# Reading a nanobody interface on TonB

The target is TonB from Erwinia, possibly just one domain of it. In Gram-negative bacteria, TonB relays energy to transporters in the outer membrane. Our binder is a nanobody of 118 residues, numbered sequentially along the chain rather than by an antibody scheme.

Target sequence: MKILLLLLAITATCPAHADTHGIRYPDRAEQLRITGHAKVLYDIGEDGLVKNIRFTEAEPHYVFEREIVKGMKRWKFEEHHPRKDVPHEFTFASK

Starting nanobody: QVQLQESGGGLVQAGGSLRLSCAASGTSVRFSDAGWYRQAPGKEREFVATIDIVGDTNYADSVKGRFTISRDNAKNTVYLQMNSLKPEDTAVYYCAVIDIYRGPTPYWGQGTQVTVSS

Backbone model:
Amino acid sequence: MKILLLLLAITATCPAHADTHGIRYPDRAEQLRITGHAKVLYDIGEDGLVKNIRFTEAEPHYVFEREIVKGMKRWKFEEHHPRKDVPHEFTFASK
Amino acid sequence: QVQLQESGGGLVQAGGSLRLSCAASGTSVRFSDAGWYRQAPGKEREFVATIDIVGDTNYADSVKGRFTISRDNAKNTVYLQMNSLKPEDTAVYYCAVIDIYRGPTPYWGQGTQVTVSS
């Protein structure tokens, strides 16, 4: 049921819906209530995996990048449909 | 300005070990993908090992199990531990880094010579 819902909910005209479940809030930032955002460019390889992640914007610097990269490495896209320079934005906010 | 300074090369007998160091300035090793490449006389530069900002490593088949890439973020330095060296490991070894904020173009060191005698 949950897997079917994810498949039916693939509505993204943007790569943001590939699978964002792998992006965790960094533990230290969560404890300190640090919020922020980041903008990246990345490529999609022949194997459907994310390649060449680079940050075009991050506020603050050096807080969210490692968790973003760690999570994005778990994203999987359709194989044999490579893309370059795909943008994505991340927002880190706490209640 | 980014600068990479390699050290630790030299002459070693087959079966021996060396540790190469790549001290970086003007860029953060913690927030860079880093790698080692080598070039033997008359050959093209070839991939040896990489480590990304989350610590995932990759190795050429010819060095798996013998070489280990690592980094020390406090010293802003990347290492290549080379064990069980063979004469075919003889080459100039180059460090390369790609800072996640400076785009996809790597910065290269000047290289350090490794010579393995039989």
């Amino acid at each position: 049921m949950k897997i079917l819902l994810l498949l039916l909910a693939i509505t993204a005209t943007c790569p943001a819906h590939a699978d964002t479940h792998g992006i965790r809030y960094p533990d230290r930032a969560e404890q300190l209530r640090i919020t922020g955002h980041a903008k990246v460019l990345y490529d999609i390889g022949e194997d459907g995996l994310v390649k060449n992640i680079r940050f075009t914007e991050a506020e603050p610097h050096y807080v969210f990048e490692r968790e973003i990269v760690k999570g994005m490495k778990r994203w999987k896209f359709e194989e044999h449909h490579p893309r370059k320079d795909v943008p994505h934005e991340f927002t880190f906010a706490s209640k | 300005q980014v600068q990479l300074q390699e050290s630790g090369g030299g002459l070693v007998q087959a079966g021996g070990s060396l540790r190469l160091s790549c001290a970086a300035s003007g860029t953060s090793v913690r927030f860079s993908d880093a790698g080692w490449y080598r070039q033997a006389p008359g050959k093209e530069r070839e991939f040896v090992a990489t480590i990304d900002i989350v610590g995932d490593t990759n190795y050429a088949d010819s060095v798996k199990g013998r070489f280990t890439i690592s980094r020390d973020n406090a010293k802003n330095t990347v290492y290549l531990q080379m064990n069980s060296l063979k004469p075919e490991d003889t080459a100039v070894y180059y460090c390369a880094v790609i800072d996640i904020y400076r785009g996809p173009t790597p910065y290269w060191g000047q290289g350090t010579q490794v010579t393995v005698s039989s």

The site on TonB combines helical residues (E65, R66, V69, K70, K73), strand residues (R54, F55, A58) and loop residues (I53, H61, Y62). Every structure and binding outcome here is a computational estimate, and none has been measured.

Each design mutates the incumbent, the best nanobody so far, and is judged against it.

## D52A

What happens when D52 in CDR2 becomes alanine? The mutation is expected to hurt badly. The aspartate forms a salt bridge with TonB's K73, and with alanine no reliable binding pose emerges. A methyl group cannot pair with a lysine's charge, so that bridge probably helps anchor the loop.

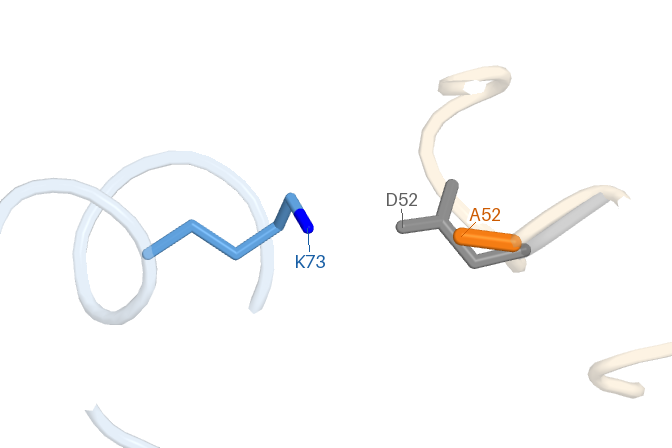
D52A laid onto the incumbent's pose near TonB's K73, with the old side chain gray, the new one orange and target residues blue. The close-ups each come from a single predicted structure, whose polar contacts are dashed; some don't hold up in repeat predictions, and the text doesn't count them.

## I53L and I100M

How do leucine at 53 in CDR2 and methionine at 100 in CDR3 fare together? We expect a far weaker binder. In the incumbent, I53 rests against TonB's R66 and V69 and makes a backbone hydrogen bond to R66, while I100 lies against the target's F55 and E65. The mutant cannot be placed with confidence. Both replacements are hydrophobic, which suggests that shape matters, though we cannot divide the blame.

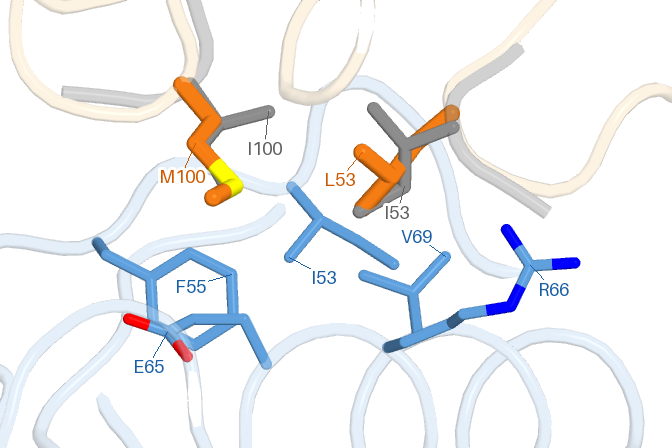
I53L and I100M beside TonB's I53, F55, E65, R66 and V69.

## I100V

And if I100 becomes valine? This is expected to hurt. Like isoleucine, valine touches TonB's F55 and hydrogen-bonds with it, backbone to backbone. Being a carbon shorter, it no longer reaches the target's E65, and the nanobody's I53 also stops packing against R66. The extra carbon seems to help seat the interface.

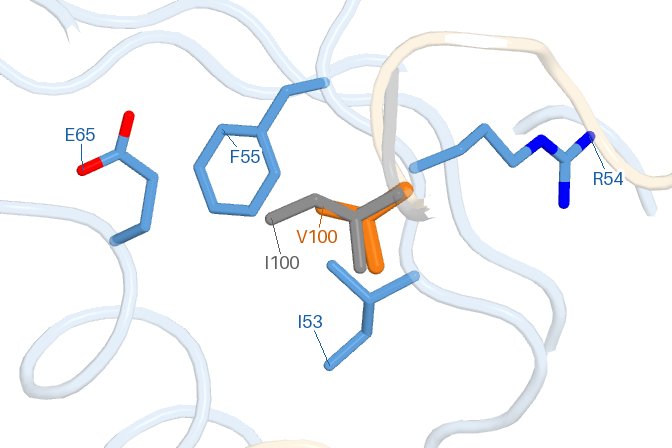
I100V with TonB's I53, R54, F55 and E65.

## V54W and Y101K

What do tryptophan at 54 in CDR2 and lysine at 101 in CDR3 bring? Together they are expected to hurt severely. V54 nestles among TonB's R66, V69, K70 and K73. Y101 covers the target's F55, A58, H61 and E65, hydrogen-bonding to that glutamate. No convincing pose survives the change. Tryptophan may crowd the helix, or lysine may be a poor substitute for a flat ring.

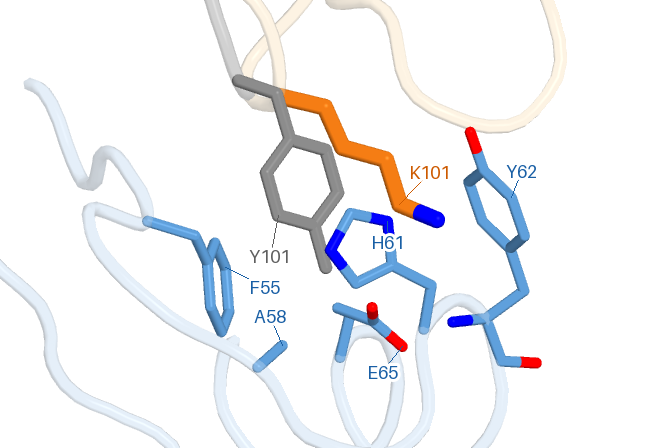
Y101K laid onto the incumbent's pose, with TonB's F55, A58, H61, Y62 and E65.

## D56Q and I100V

Suppose we combine glutamine at 56 in CDR2 with valine at 100? A much weaker binder is expected. D56 lies along TonB's K73 and forms a salt bridge that neutral glutamine cannot make. Valine alone cost less and kept a pose, whereas this pair has no dependable one, so the lost charge likely adds to the damage.

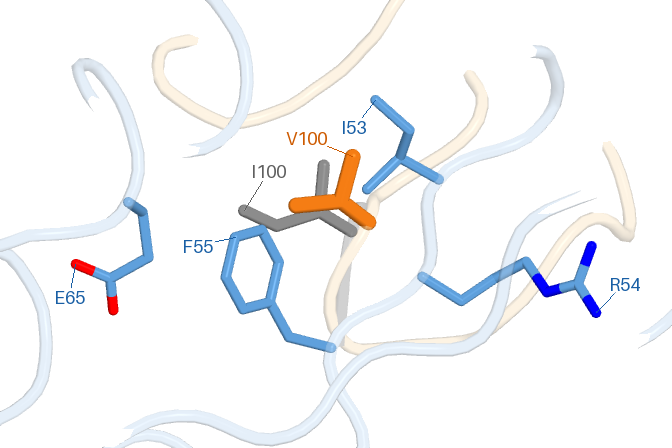
I100V, from the design that also carries D56Q, near TonB's I53, R54, F55 and E65.

## I100Y

What about tyrosine at 100? It is expected to weaken binding. Isoleucine fits against TonB's F55 and E65, but the tyrosine design's placement is uncertain. Perhaps the ring is too bulky there. With valine also falling short, the position appears to prefer an intermediate size.

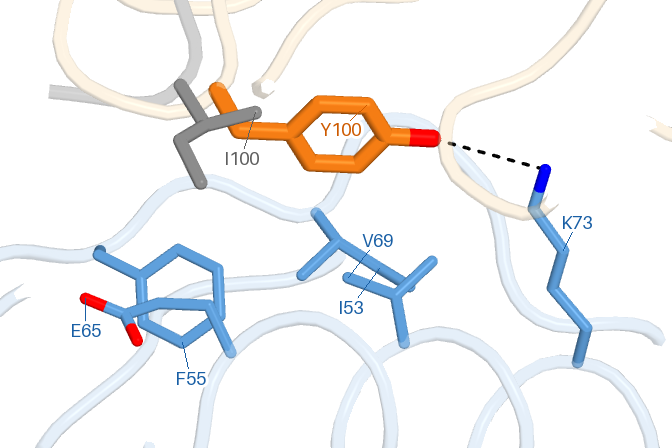
I100Y among TonB's I53, F55, E65, V69 and K73.

## D52Y and Y101H

Where do tyrosine at 52 and histidine at 101 take us? To a design expected to bind far more weakly. Tyrosine lacks the charge that D52 offers TonB's K73, and histidine has less reach than Y101 across the target's F55, H61 and E65. No trustworthy pose results. Since D52A alone was so costly, losing the aspartate might suffice, leaving histidine's effect unknown.

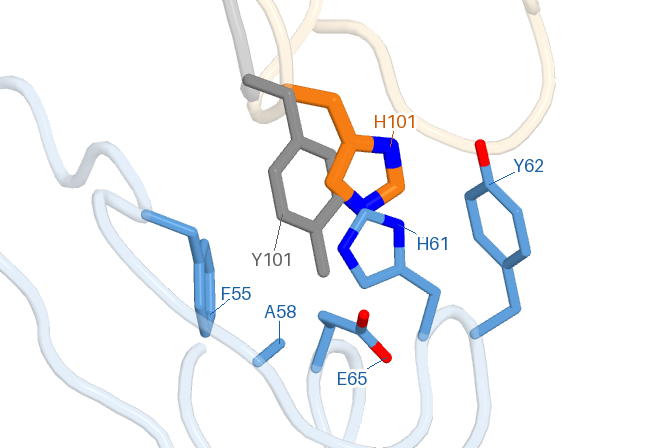
Y101H laid onto the incumbent's pose beside TonB's F55, A58, H61, Y62 and E65.

## S28T and D33N

What follows from S28T and D33N, both in CDR1? The pair is expected to help, and this design becomes the incumbent. Neither position touches TonB consistently, before or after, so contacts do not explain the gain. An added methyl or a removed charge might influence the loop's shape, but we cannot credit either separately.

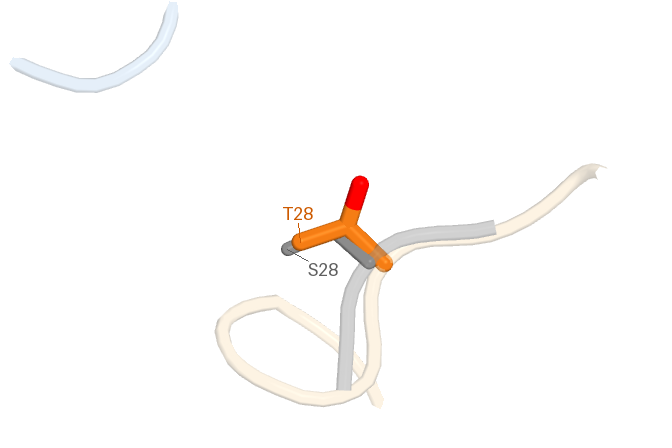
S28T, with no target residue close enough to draw.

## F31I and Y101M

How does the nanobody respond to isoleucine at 31 in CDR1 and methionine at 101? Its expected binding falls sharply. F31 leans on TonB's Y62 and E65, next to the patch that Y101 covers. The mutations remove both rings and the hydroxyl that can bond to the target's E65, and the pose becomes unreliable. This aromatic stretch of TonB may want aromatic partners, although neither mutation is tested alone.

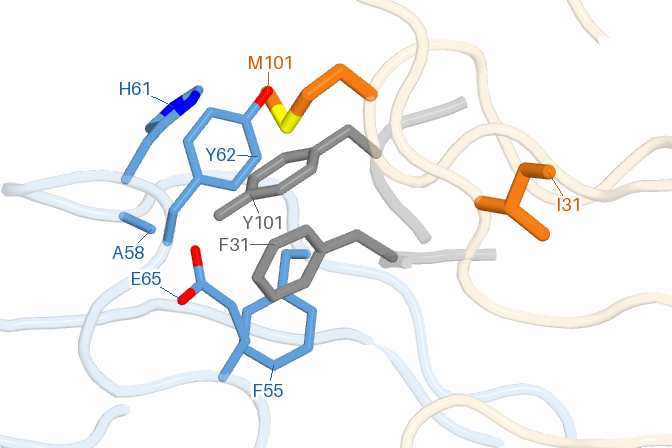
F31I and Y101M laid onto the incumbent's pose, with TonB's F55, A58, H61, Y62 and E65.

## I53L

What does I53L do by itself? It is expected to hurt greatly. In this incumbent, I53 packs against TonB's E65, R66 and V69. Leucine retains E65 and V69 but trades the packing on R66 for a backbone hydrogen bond, while the nanobody's Y101 shifts from the target's A58 to Y62. These modest changes hardly explain so large a loss. Isoleucine's branch next to the backbone may simply fit the helix better.

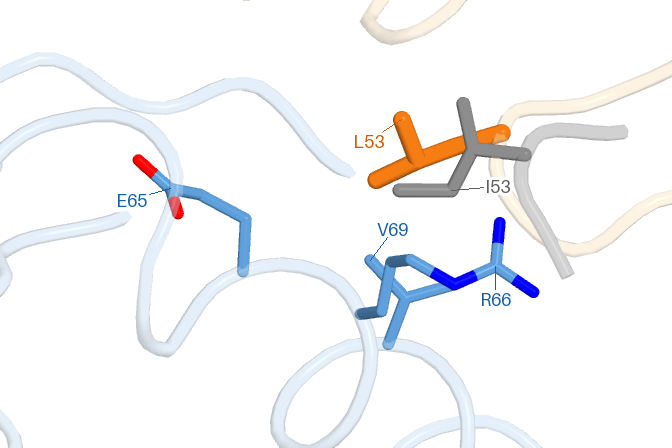
I53L against TonB's E65, R66 and V69.

## R30G

What if R30 in CDR1 becomes glycine? We expect a stronger binder, and R30G is carried forward. The arginine has no lasting contact with TonB, whereas glycine's backbone hydrogen-bonds to the target's R66. The neighboring F31 now packs against R66 too, and Y101 moves from TonB's A58 to Y62. Glycine's flexibility probably lets the loop approach, and removing a positive charge near an arginine may also help.

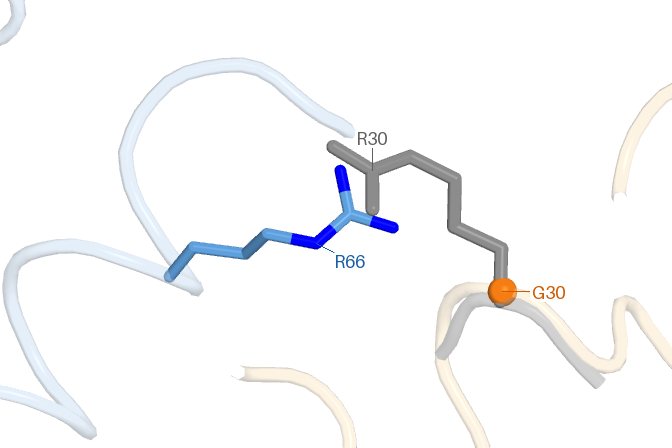
R30G next to TonB's R66.

## G30I and G103Y

Now what of isoleucine at 30 with tyrosine at 103 in CDR3? The combination is expected to hurt. G103 only grazes TonB's R54, while tyrosine packs against the target's R54 and N52 and hydrogen-bonds to the latter. But I30 merely brushes TonB's R66, losing glycine's hydrogen bond.

Other contacts shift too: the nanobody's I53 leaves the target's E65, V54 exchanges R66 for K73, and Y101 returns from Y62 to A58. New contacts at the edge apparently fail to repay disruption at the center.

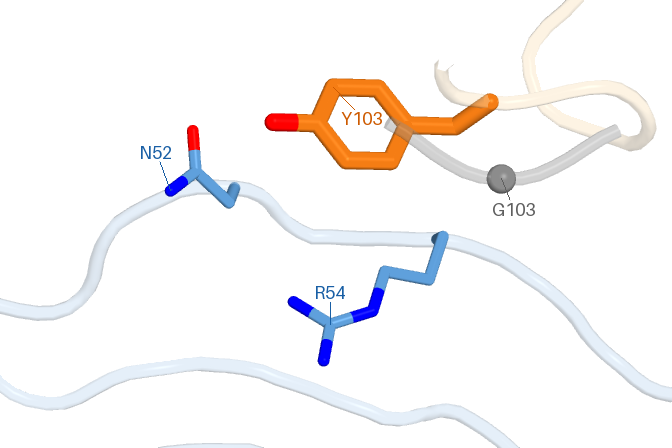
G103Y with TonB's N52 and R54.

## G55D and R102K

What comes of G55D in CDR2 with R102K in CDR3? Expected binding is essentially unchanged, so the incumbent stays. Neither position has a persistent contact with TonB in either design, which fits the lack of effect.

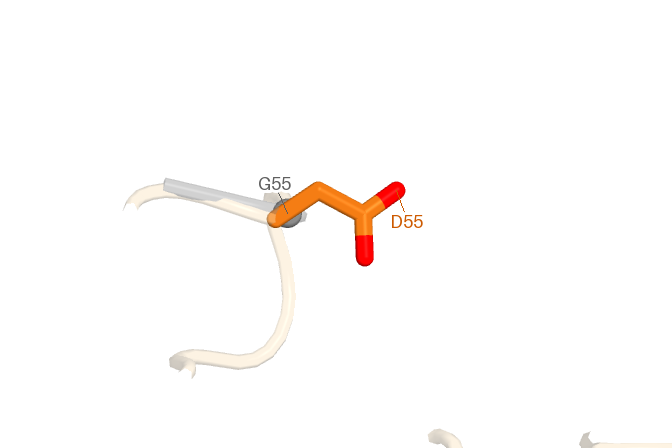
G55D, with no target residue near enough to show.

## T28N and G30V

How about asparagine at 28 and valine at 30? This is expected to be a weaker binder. Position 28 skims TonB's Y62 with either side chain, but valine gives up the backbone hydrogen bond to the target's R66 and only just reaches it. Arginine, isoleucine and valine at 30 all lack that bond, suggesting that it needs glycine's small size or backbone freedom.

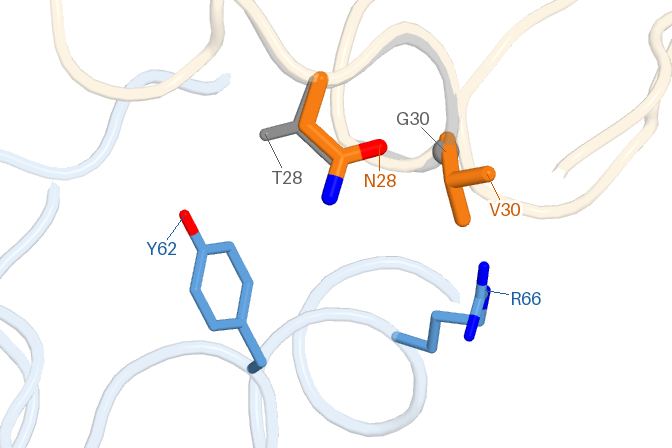
T28N and G30V near TonB's Y62 and R66.

## A34S

What does serine at 34 in CDR1 do? It is expected to make little difference, and the incumbent stands. Neither alanine nor serine engages TonB steadily, so the added hydroxyl has no evident partner on the target.

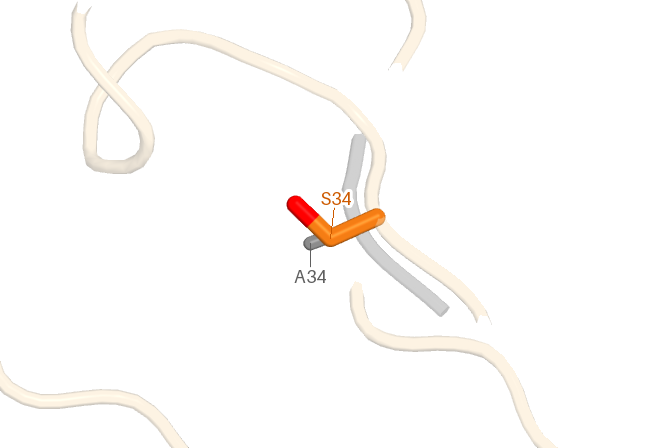
A34S, with no target residue in drawing range.

## A34S and G55D

And A34S together with G55D? The pair is expected to help, giving a new incumbent. Neither residue gains a stable contact with TonB, so the interface offers no direct explanation. Aspartate might suit the positively charged helix from a distance. Yet G55D brought no gain alongside R102K, and A34S none alone, so the credit stays with the combination.

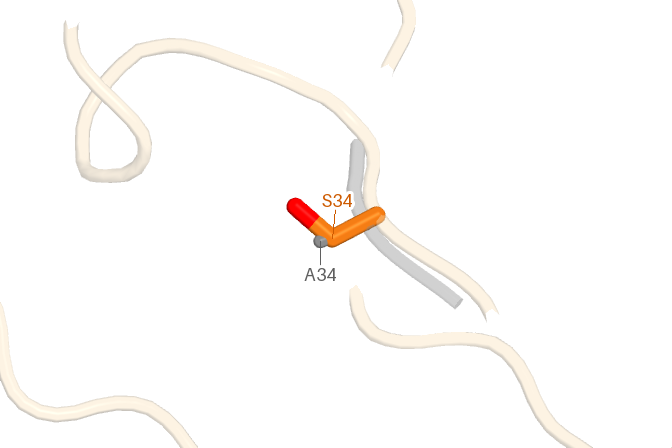
A34S, from the design that also carries G55D, with no target residue close enough to draw.

## What TonB asks of a binder

The best design overall carries S28T, R30G, D33N, A34S and G55D. It has a confidently modelled interface and is expected to bind far more strongly than the starting nanobody.

Final nanobody: QVQLQESGGGLVQAGGSLRLSCAASGTTVGFSNSGWYRQAPGKEREFVATIDIVDDTNYADSVKGRFTISRDNAKNTVYLQMNSLKPEDTAVYYCAVIDIYRGPTPYWGQGTQVTVSS

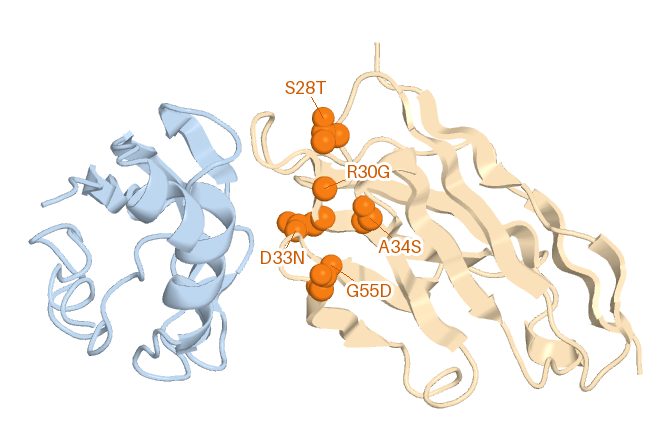
The final complex, with TonB pale blue, the nanobody pale orange and side chains that differ from the start as orange spheres.

Along TonB's helix, the predictions favor acidic side chains at nanobody positions 52 and 56 to meet the target's K73, with isoleucine at 53 and a compact valine at 54 against R66 and V69. Glycine at 30 lets the backbone bond to TonB's R66. The nanobody's framework R71 remains near that same arginine, a possible repulsion that no design tests.

Across the rest of the site, they favor isoleucine at 100, pairing its backbone with TonB's F55 and reaching E65. They also favor keeping the rings of F31 and Y101 against the target's Y62 and E65, with Y101 extending to F55 and H61 and hydrogen-bonding to E65. The case for V54, F31 and Y101 rests on contacts and paired mutations.

The predictions argue against neutralizing the aspartates that meet TonB's K73, adding a side chain at 30, or reshaping the isoleucines at 53 and 100, even conservatively. They favor leaving that core intact and varying the loop positions around it.